Side-chain swaps in a nanobody against Variovorax CasB/Cse2

The target, the type I-E CRISPR-associated protein CasB/Cse2 from an unclassified Variovorax: MTPPNPSLSAANIVVSAIFALKASRNPEYFRLRRGSEALHAMFEPTFPQTRQALSAAGHRVRDENLACALLLLPHVGQGKASLGQALGDKKHPYSALRFQQLVTAEGPEELFTHVHRAIRFVEGQVSPFSIADLALNWTEGYADVLRKRLVADYHSVKLTAA

The starting nanobody: QVQLQESGGGLEQPGGSLRLSCATSGVTYTILLMGWYRQAPGKQRELVATFSVVIGANYADFVEGRFTISRDNAKNTVYLQMNGLRPEDTAVYYCHAFASDPYDYDYDEYWGQGTQVTVSS

Co-folded model of the target and the binder:
């Protein structure tokens, strides 16, 4: 019995696609893992598949943000912490300079560079849903919300609730 | 908590067919990926097939078109139709699900207890 079918979140859509490719050891997975530019993701069949699923579920995601998510997710291993939490680990924190570079990234292409480095620093130990949420929503209209959350999580500070 | 229950295994002749079922229960999580894995004695567990709501079905190379994974849209049940069975397909078959909590960044993987498929030589 399938439960009532609410629309899937954008993060659920892209994470499920990448994890399916990983599980089946699909060559697309390894090509995405090696990629570093939006066109590397856009040439893979998974790109139009996820784009269509996002549209069908009512999500408007720019191609560059979708590409960023698809290029980052193959680097995520296991973990349930947000990226900010993982980088603010009290025993082995990500450097403040590199964190500032990440938080001030403009656009998904610059974001990819800094998040990719950050994921390597934590050896992939971060939630794939945290990474997907950052990549998909890093836009002029929304990135400041994500920046504030990243900063709060990095310092282990709870944001004032709305 | 997702619970997985496999059924449909048994003894079959080479060239025969079996249909495995995996029913899920206890769900408040969103199931993102379901699949079948198998493990023969002395071997590592290996993927047989997956079904994703986004990219559909994917199969291991050794399946060679003989098996079909499908999902009942009205049920949280996935099936593996196994045709053209060979002695090499003898293994315990496990159902797998990857599910997320729709309200946070959490997720878990779930495994069934397995169902034996035996193909006589």
């Amino acid at each position: 019995m399938t439960p009532p079918n609410p629309s899937l979140s954008a993060a659920n859509i892209v994470v499920s696609a990448i994890f399916a490719l990983k599980a089946s050891r699909n060559p697309e997975y390894f090509r995405l893992r090696r990629g570093s530019e939006a066109l590397h993701a856009m040439f893979e069949p998974t790109f139009p598949q996820t784009r269509q699923a996002l549209s069908a579920a009512g999500h408007r995601v720019r191609d560059e943000n979708l590409a960023c998510a698809l290029l980052l997710l193959p680097h995520v291993g296991q973990g349930k912490a947000s990226l900010g939490q993982a980088l603010g680990d009290k025993k082995h924190p990500y450097s403040a300079l590199r964190f500032q570079q990440l938080v001030t990234a403009e656009g998904p292409e610059e974001l990819f560079t800094h998040v990719h480095r950050a994921i390597r620093f934590v050896e992939g130990q971060v939630s794939p849903f945290s990474i997907a949420d950052l990549a998909l929503n890093w836009t002029e209209g929304y990135a400041d919300v994500l920046r504030k959350r990243l900063v709060a999580d990095y310092h282990s500070v709870k944001l004032t609730a709305a | 908590q997702v619970q997985l229950q496999e059924s449909g295994g048994g003894l079959e002749q080479p060239g025969g067919s079996l249909r495995l079922s995996c029913a899920t229960s206890g769900v408040t999580y969103t199931i993102l990926l379901m699949g079948w894995y198998r493990q023969a004695p002395g071997k590592q567990r290996e993927l047989v097939a997956t079904f994703s709501v986004v990219i559909g079905a994917n199969y291991a190379d050794f399946v060679e078109g003989r098996f079909t994974i499908s999902r009942d849209n009205a049920k949280n049940t996935v099936y593996l139709q196994m045709n053209g069975l060979r002695p090499e397909d003898t293994a315990v078959y496990y159902c797998h699900a990857f599910a997320s909590d729709p309200y946070d960044y959490d997720y878990d993987e779930y495994w069934g207890q397995g169902t034996q498929v035996t193909v006589s030589s």

The site has two adjoining parts. A largely helical face, spanning target Asn12 to Ser24 plus Gln49 and Thr50, meets the nanobody's CDR1 and CDR2. CDR3 covers target Phe129, its neighbors and the loop carrying Lys80. Numbering runs sequentially along each chain and follows no antibody scheme.

Every structure and binding outcome here comes from computer prediction, with nothing measured. Each variant is built on and compared with the parent, meaning the best design so far.

1. Leu32Thr/Ile55Tyr. In CDR1, Leu32 rests against target Asn12, Ser16 and Phe129, while Ile55 in CDR2 covers target Ala17, Ala20, Leu21 and Gln49. The pair is predicted to be harmless, with no real gain, so the parent stays. Thr32 hydrogen-bonds to target Ser16 but leaves Phe129. Tyr55 keeps the old packing and hydrogen-bonds to target Thr46 and the Ala17 backbone. Binder Val54 and Asn58 lose some contact, so new polar bonds may simply offset lost packing.

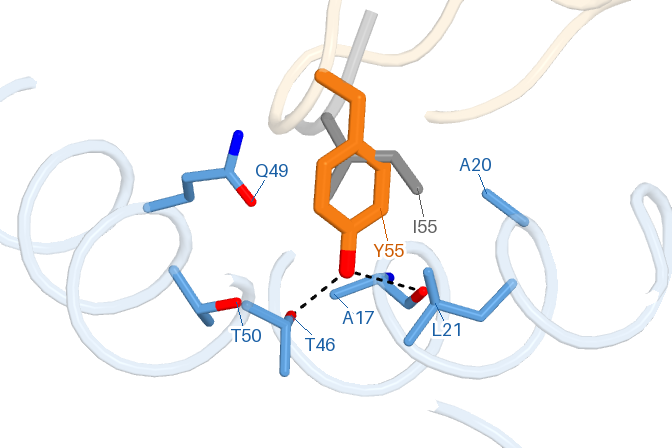
Ile55Tyr beside target Ala17, Ala20, Leu21, Thr46 and Gln49, with the old side chain gray, the new one orange and target residues blue. Each close-up shows one of several predicted models, with close polar atoms joined by dashes; only those that persist from model to model count as bonds in the text.

2. Asp101Ser/Pro102Asn. Neither of these CDR3 residues has a lasting contact with the target. Predicted affinity rises, and this variant becomes the parent. Asn102 hydrogen-bonds to target Asn12, and binder Tyr105 now packs against target Asp133, while Ser101 stays out of contact. The new bond could explain the gain, but so could removing a charge or freeing the loop from proline's constraint.

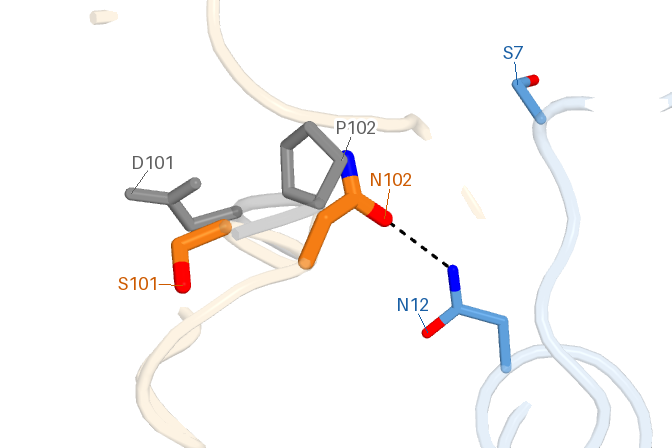
Pro102Asn and Asp101Ser near target Ser7 and Asn12.

3. Thr30Pro. This CDR1 threonine only grazes target Leu8 and Asn12. The variant ranks lower and is dropped. Pro30 does settle against target Leu8, so the contacts do not explain the loss. Proline restricts the backbone and lacks an amide hydrogen, which may suit this loop poorly.

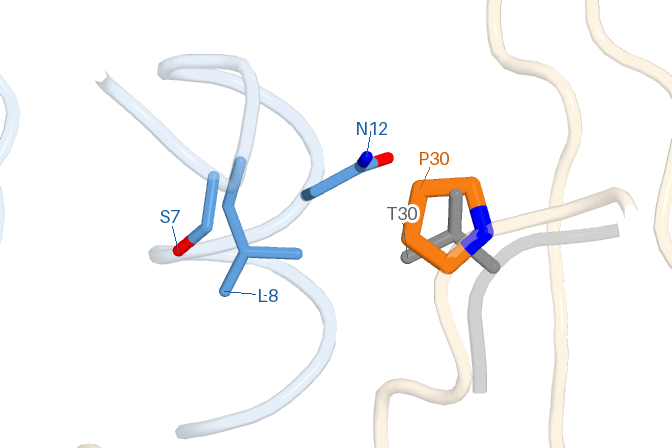
Thr30Pro with target Ser7, Leu8 and Asn12.

4. Tyr107Ser. In CDR3, Tyr107 lies against target Gly79, Lys80, Pro128 and Phe129. It hydrogen-bonds to the Gly79 backbone and, through its own backbone, to Lys80. The swap is computed to be unfavorable. Ser107 keeps the backbone bond and the Phe129 contact but loses the rest, and binder Glu109 reaching target Gln78 does not make up for it. Serine is probably too small to bridge the two target loops as the ring does.

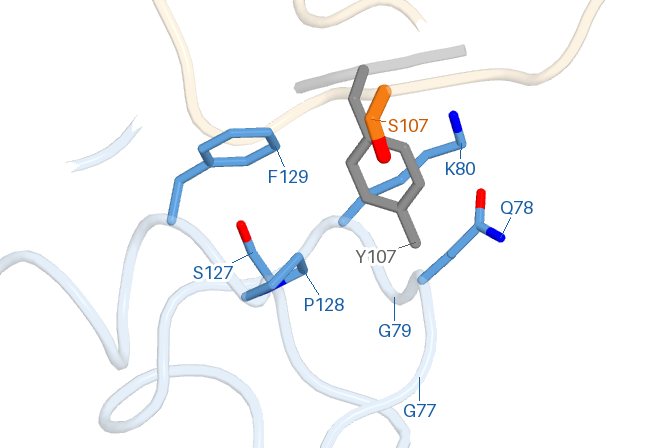
Tyr107Ser among target Gly79, Lys80, Pro128 and Phe129.

5. Tyr105Thr. This CDR3 tyrosine packs against target Ser82, Ser127, Phe129, Ser130 and Asp133. It also hydrogen-bonds to Asp133 and Arg149, and through its backbone to Ser127. Predicted affinity falls sharply. Thr105 merely brushes target Lys80 and Ser127, and binder Phe98 slips off target Val15 and Phe129. Threonine has a hydroxyl but little reach, and the wider losses suggest that the tyrosine helps seat the whole loop.

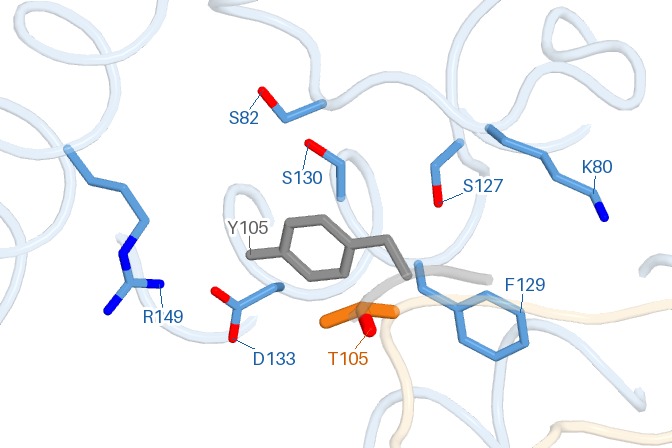
Tyr105Thr with target Ser82, Ser127, Phe129, Ser130, Asp133 and Arg149.

6. Leu33Ile/Phe98Leu. Leu33 in CDR1 touches target Ala20, and Phe98 in CDR3 sits against the hydrophobic cluster of target Val15, Phe19 and Phe129. The result is a much poorer predicted binder. Ile33 adds target Phe19, but Leu98 holds only Phe19, and binder Tyr107 loses its packing against target Gly79 and Lys80. The missing ring is the likelier culprit, although this pair alone cannot establish that.

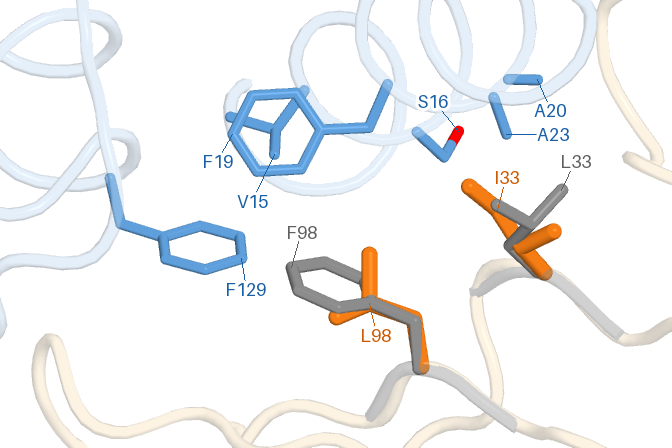
Leu33Ile and Phe98Leu facing target Val15, Phe19, Ala20 and Phe129.

7. Ser52Thr/Tyr105Phe. Ser52 in CDR2 lightly touches target Ser16 and Ala20. Tyr105 packs around target Phe129 and hydrogen-bonds to Asp133 and Arg149. This variant ranks far lower. Phe105 preserves most of the packing but, lacking a hydroxyl, loses the bonds to Asp133 and Arg149. Binder Asp106 also loses its salt bridge to target Lys80. That suggests the ring alone is not enough, though Thr52, with similar light contacts and an extra methyl, may share the blame.

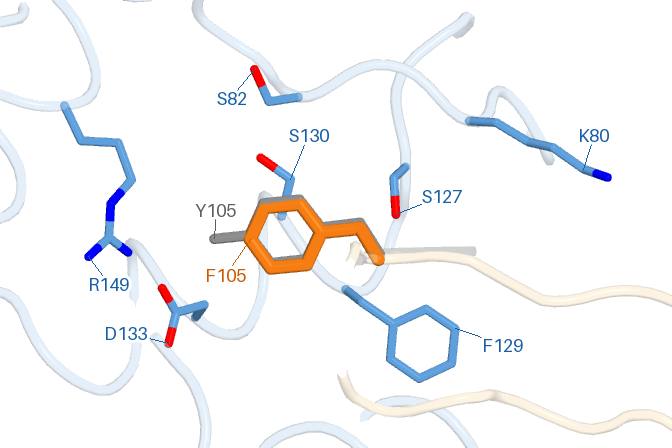
Tyr105Phe with target Ser82, Phe129, Ser130, Asp133 and Arg149.

8. Leu33Ile. The parent's leucine contacts only target Ala20. The swap is predicted to be helpful and is carried forward. Ile33 spreads across target Ser16, Phe19 and Ala20, so a side chain that branches nearer the backbone seems to fit this helix better at the same size. The result also points to Phe98Leu as the damaging half of variant 6.

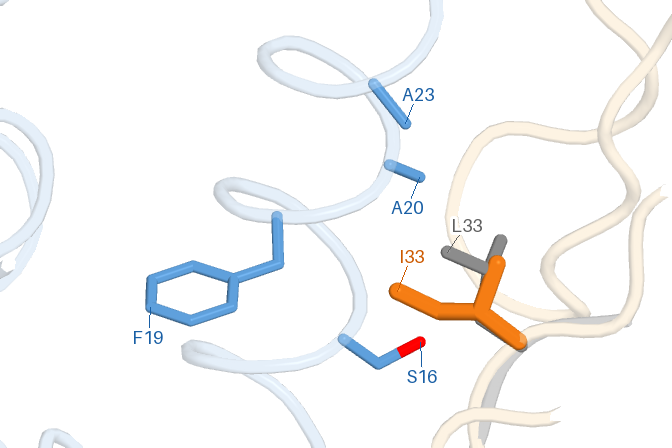
Leu33Ile against target Ser16, Phe19, Ala20 and Ala23.

9. Met34Thr/Asp108Glu. Met34 in CDR1 makes no steady contact with the target, and Asp108 in CDR3 forms a salt bridge with target Lys80. Predicted affinity is essentially unchanged, and neither swap is kept. Thr34 is also out of contact, while Glu108 preserves the bridge. A flexible lysine can presumably meet an acid of either length.

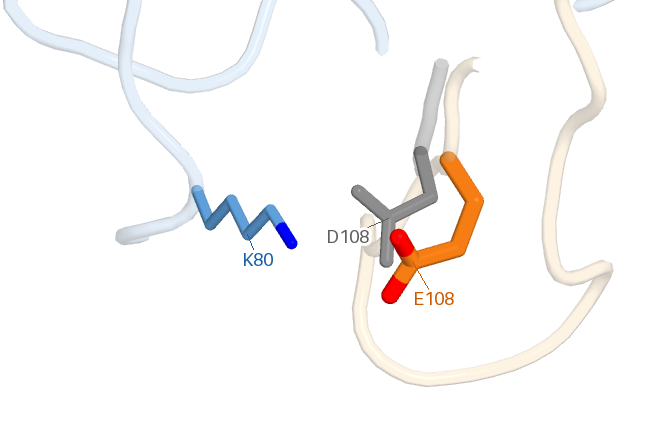
Asp108Glu beside target Lys80.

10. Thr30Tyr/Ser100Gly. Thr30 skims target Leu8 and Asn12, while Ser100 in CDR3 hydrogen-bonds to target Asn12 and packs against Phe129. The variant ranks level with the parent, which stays. Tyr30 leans on target Leu8, and Gly100 keeps only a faint touch on the serine's partners. Binder Asn102 gains contact with target Leu8 and bonds to the Ser7 and Ser9 backbones. Either gains and losses cancel, or these contacts matter little.

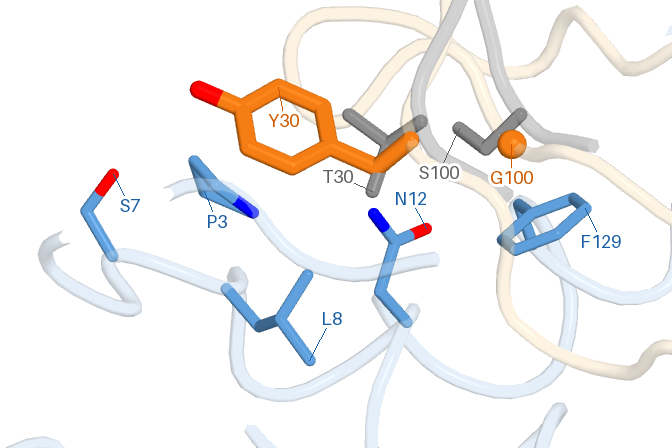
Thr30Tyr and Ser100Gly near target Ser7, Leu8, Asn12 and Phe129.

11. Ile55Leu/Phe98Met. Ile55 covers target Ala17, Ala20 and Leu21, and Phe98 spans target Val15, Phe19 and Phe129. Together the swaps are computed to be strongly unfavorable. Leu55 keeps its partners and adds target Gln49, but Met98 reaches only Phe19, just as leucine did. Binder Leu32, Ile33 and Ser52 all lose their hold on target Ser16. Position 98 is again the likelier cause, since a flexible hydrophobic chain seems unable to replace the broad, flat ring.

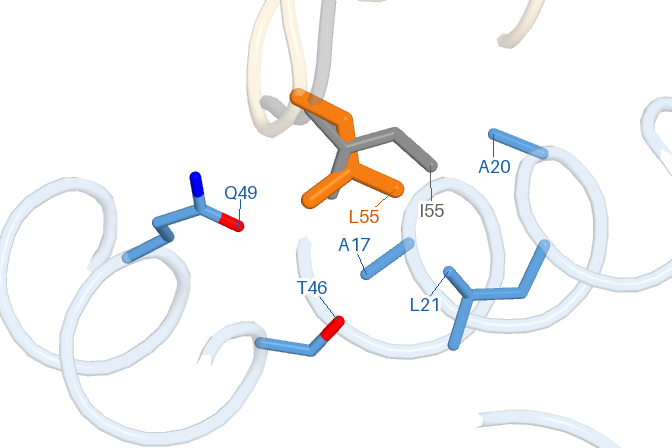
Ile55Leu with target Ala17, Ala20, Leu21 and Gln49.

12. Ser100Gly. Here the serine that bonds to target Asn12 and touches Phe129 is changed alone. The swap is predicted to be harmless but no better, so serine stays. Gly100 loses the bond and only just reaches target Phe129. That hydrogen bond apparently adds little, perhaps because water can satisfy the same groups.

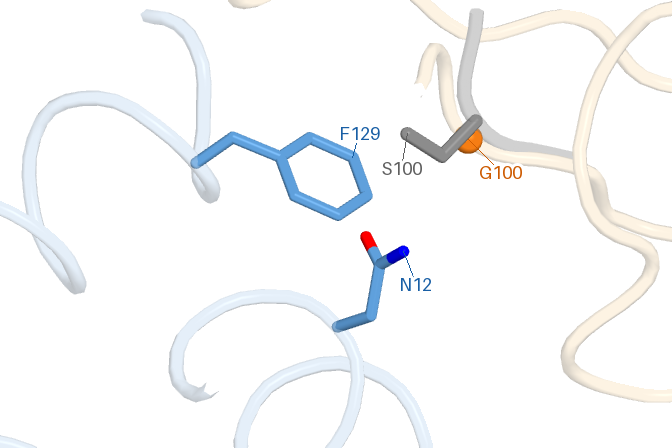
Ser100Gly next to target Asn12 and Phe129.

13. Ser52Phe/Tyr107Gln. In the current parent, Ser52 hydrogen-bonds to target Ser16, and Tyr107 bridges target Gly79 and Lys80 to Pro128 and Phe129. The variant ranks far lower. Its placement on the target is too uncertain for any new contacts to be read. Phenylalanine may crowd the helix, and glutamine gives up a ring whose removal was costly in variant 4, but their shares cannot be separated.

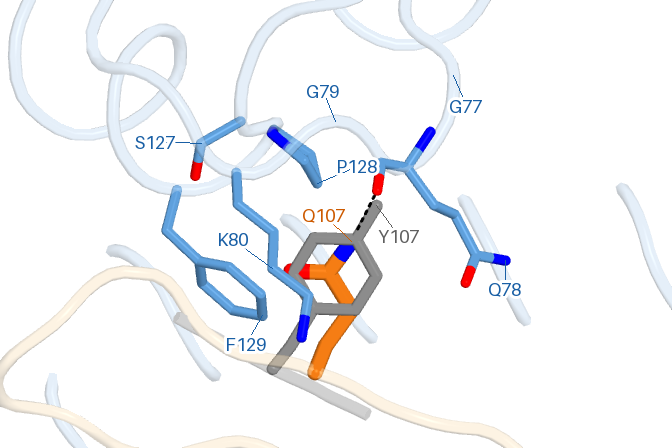
Tyr107Gln with target Gly79, Lys80, Pro128 and Phe129.

14. Ile33Phe/Ser100Val. Ile33 lies across target Ser16, Phe19 and Ala20, and Ser100 contacts target Asn12 and Phe129. Predicted affinity drops steeply. Phe33 retains only target Phe19 and Val100 only Phe129, while binder Asn102 loses its bond to target Asn12. Since glycine was tolerated at 100, losing the serine's bond is an unlikely explanation by itself. Excess bulk at either position is more plausible.

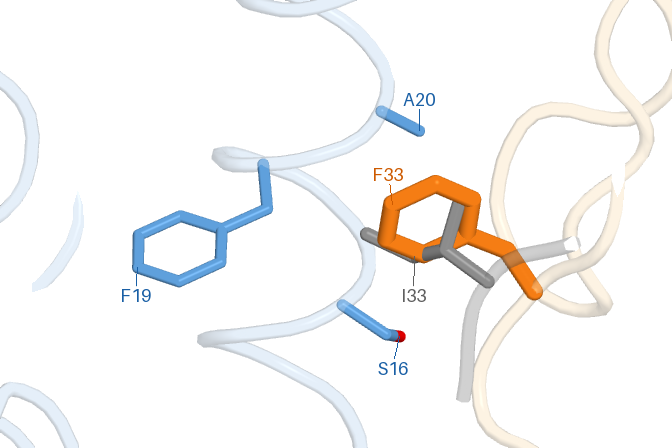
Ile33Phe facing target Ser16, Phe19 and Ala20.

15. Thr50Val/Asp108Glu. The binder's Thr50, in CDR2, is in glancing contact with target Ala20, Ala23 and Ser24, and Asp108 pairs with target Lys80. This is a better predicted binder, and both swaps enter the parent. Val50 still only brushes target Ala20 and Ser24, and Glu108 keeps the salt bridge, so the contacts offer no clear explanation. Glu108 brought no gain in variant 9, which hints that replacing a hydroxyl with a methyl beside the target's alanines helps, but neither swap is tested alone.

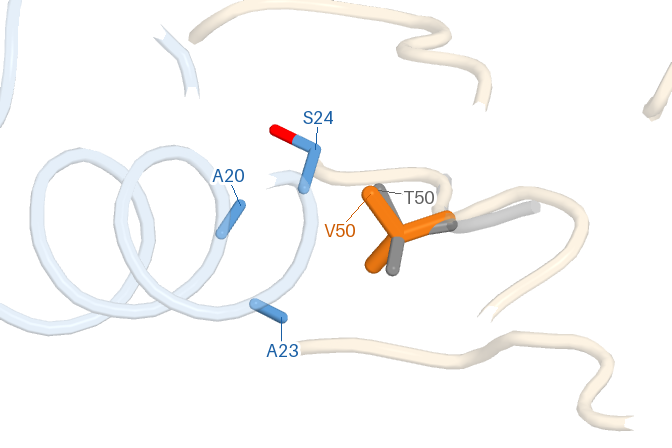
Thr50Val near target Ala20, Ala23 and Ser24.

16. Val27Ile. This CDR1 valine has no regular partner on the target. The swap is computed to be neutral and is not adopted. Ile27 has no partner either, as expected for a small, conservative change away from the interface.

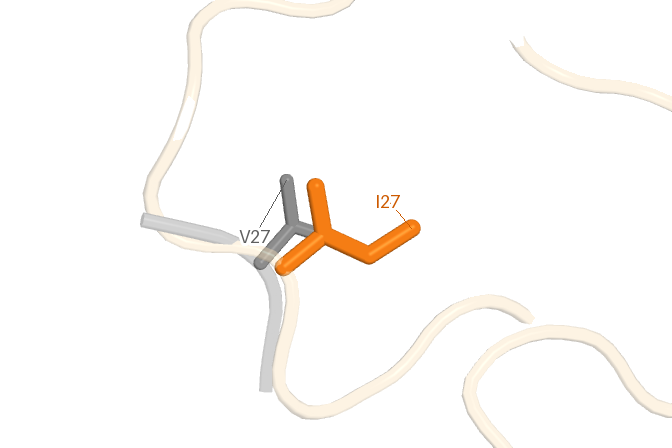
Val27Ile, with no target residue close enough to be drawn.

17. Asn58Ser/Ser100Asn. Asn58 in CDR2 rests on target Ser24 and hydrogen-bonds to Asn26, while Ser100 bonds to target Asn12 and touches Phe129. The pair is predicted to be harmful. Ser58 loses the bond and scarcely reaches target Ser24. Asn100 packs against target Asn12 and Phe129 without a hydrogen bond. Shorter reach at 58, extra bulk at 100, or both could be responsible.

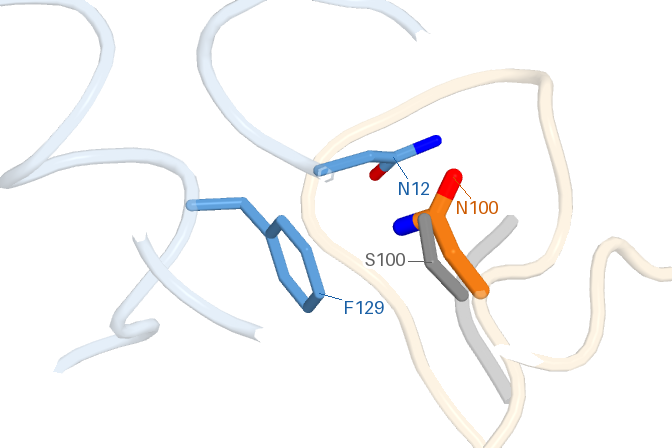
Ser100Asn beside target Asn12 and Phe129.

18. Ile33Pro/Val54Ala. Ile33 covers target Ser16, Phe19 and Ala20, and Val54 in CDR2 packs against target Ile13, Ala17 and Thr50. The variant is a far poorer predicted binder and is discarded. Pro33 keeps only target Ser16, and Ala54 only target Thr50. Binder Leu32 and Ser52 lose their hydrogen bonds to target Ser16, and binder Phe98 leaves target Val15. Both swaps strip hydrophobic contact from the same helix, and proline may also distort CDR1.

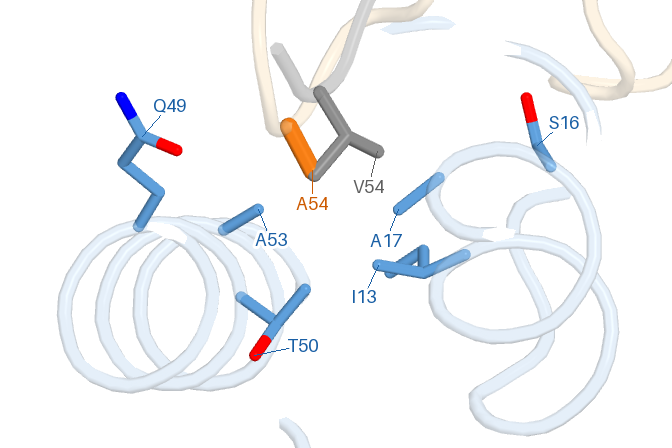
Val54Ala with target Ile13, Ala17 and Thr50.

The best design overall is variant 15, which carries Leu33Ile/Thr50Val/Asp101Ser/Pro102Asn/Asp108Glu. It ranks far higher than the starting nanobody, and its interface is predicted with confidence, although the Asn102 bond from variant 2 is not among its steady contacts.

Its sequence: QVQLQESGGGLEQPGGSLRLSCATSGVTYTILIMGWYRQAPGKQRELVAVFSVVIGANYADFVEGRFTISRDNAKNTVYLQMNGLRPEDTAVYYCHAFASSNYDYDYEEYWGQGTQVTVSS

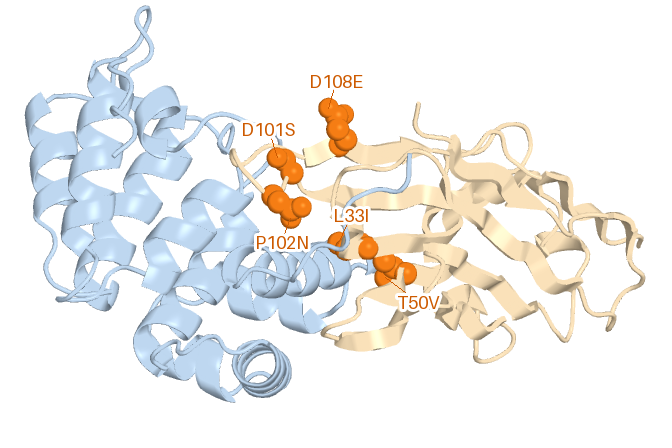
The whole final complex, with the target pale blue, the binder pale orange and the side chains that differ from the start as orange spheres.

What the predictions favor against this target is, first, a set of CDR3 aromatics around target Phe129. Binder Phe98 spans the hydrophobic cluster of target Val15, Phe19 and Phe129. Binder Tyr105 offers a ring for packing and a hydroxyl for target Asp133 and Arg149, and binder Tyr107 links Phe129 to the Lys80 loop. Every variant that replaces one of them ranks lower, though only the tyrosines are changed alone. Acids at binder 106 and 108 pair with target Lys80, and either aspartate or glutamate serves at 108.

Along the target helix from Asn12 to Ser24, the predictions favor mostly aliphatic side chains that fit closely. Isoleucine beats leucine at binder 33, and the best design has valine at 50 and 54 and isoleucine at 55, where tyrosine also appears tolerable. Binder Ser52 and Asn58 supply hydrogen bonds to target Ser16 and Asn26, and are changed only in pairs that rank lower. Binder 100 seems best kept small, with serine and asparagine preferred as a pair after it.

The changes to avoid are shrinking the CDR3 aromatics, putting proline at binder 30 and, on the weaker evidence of paired swaps, removing the Tyr105 hydroxyl, putting proline at 33, trimming Val54 or adding bulk at 33, 52 or 100. Extra contacts at the rim, such as those to target Leu8, bring no predicted gain here.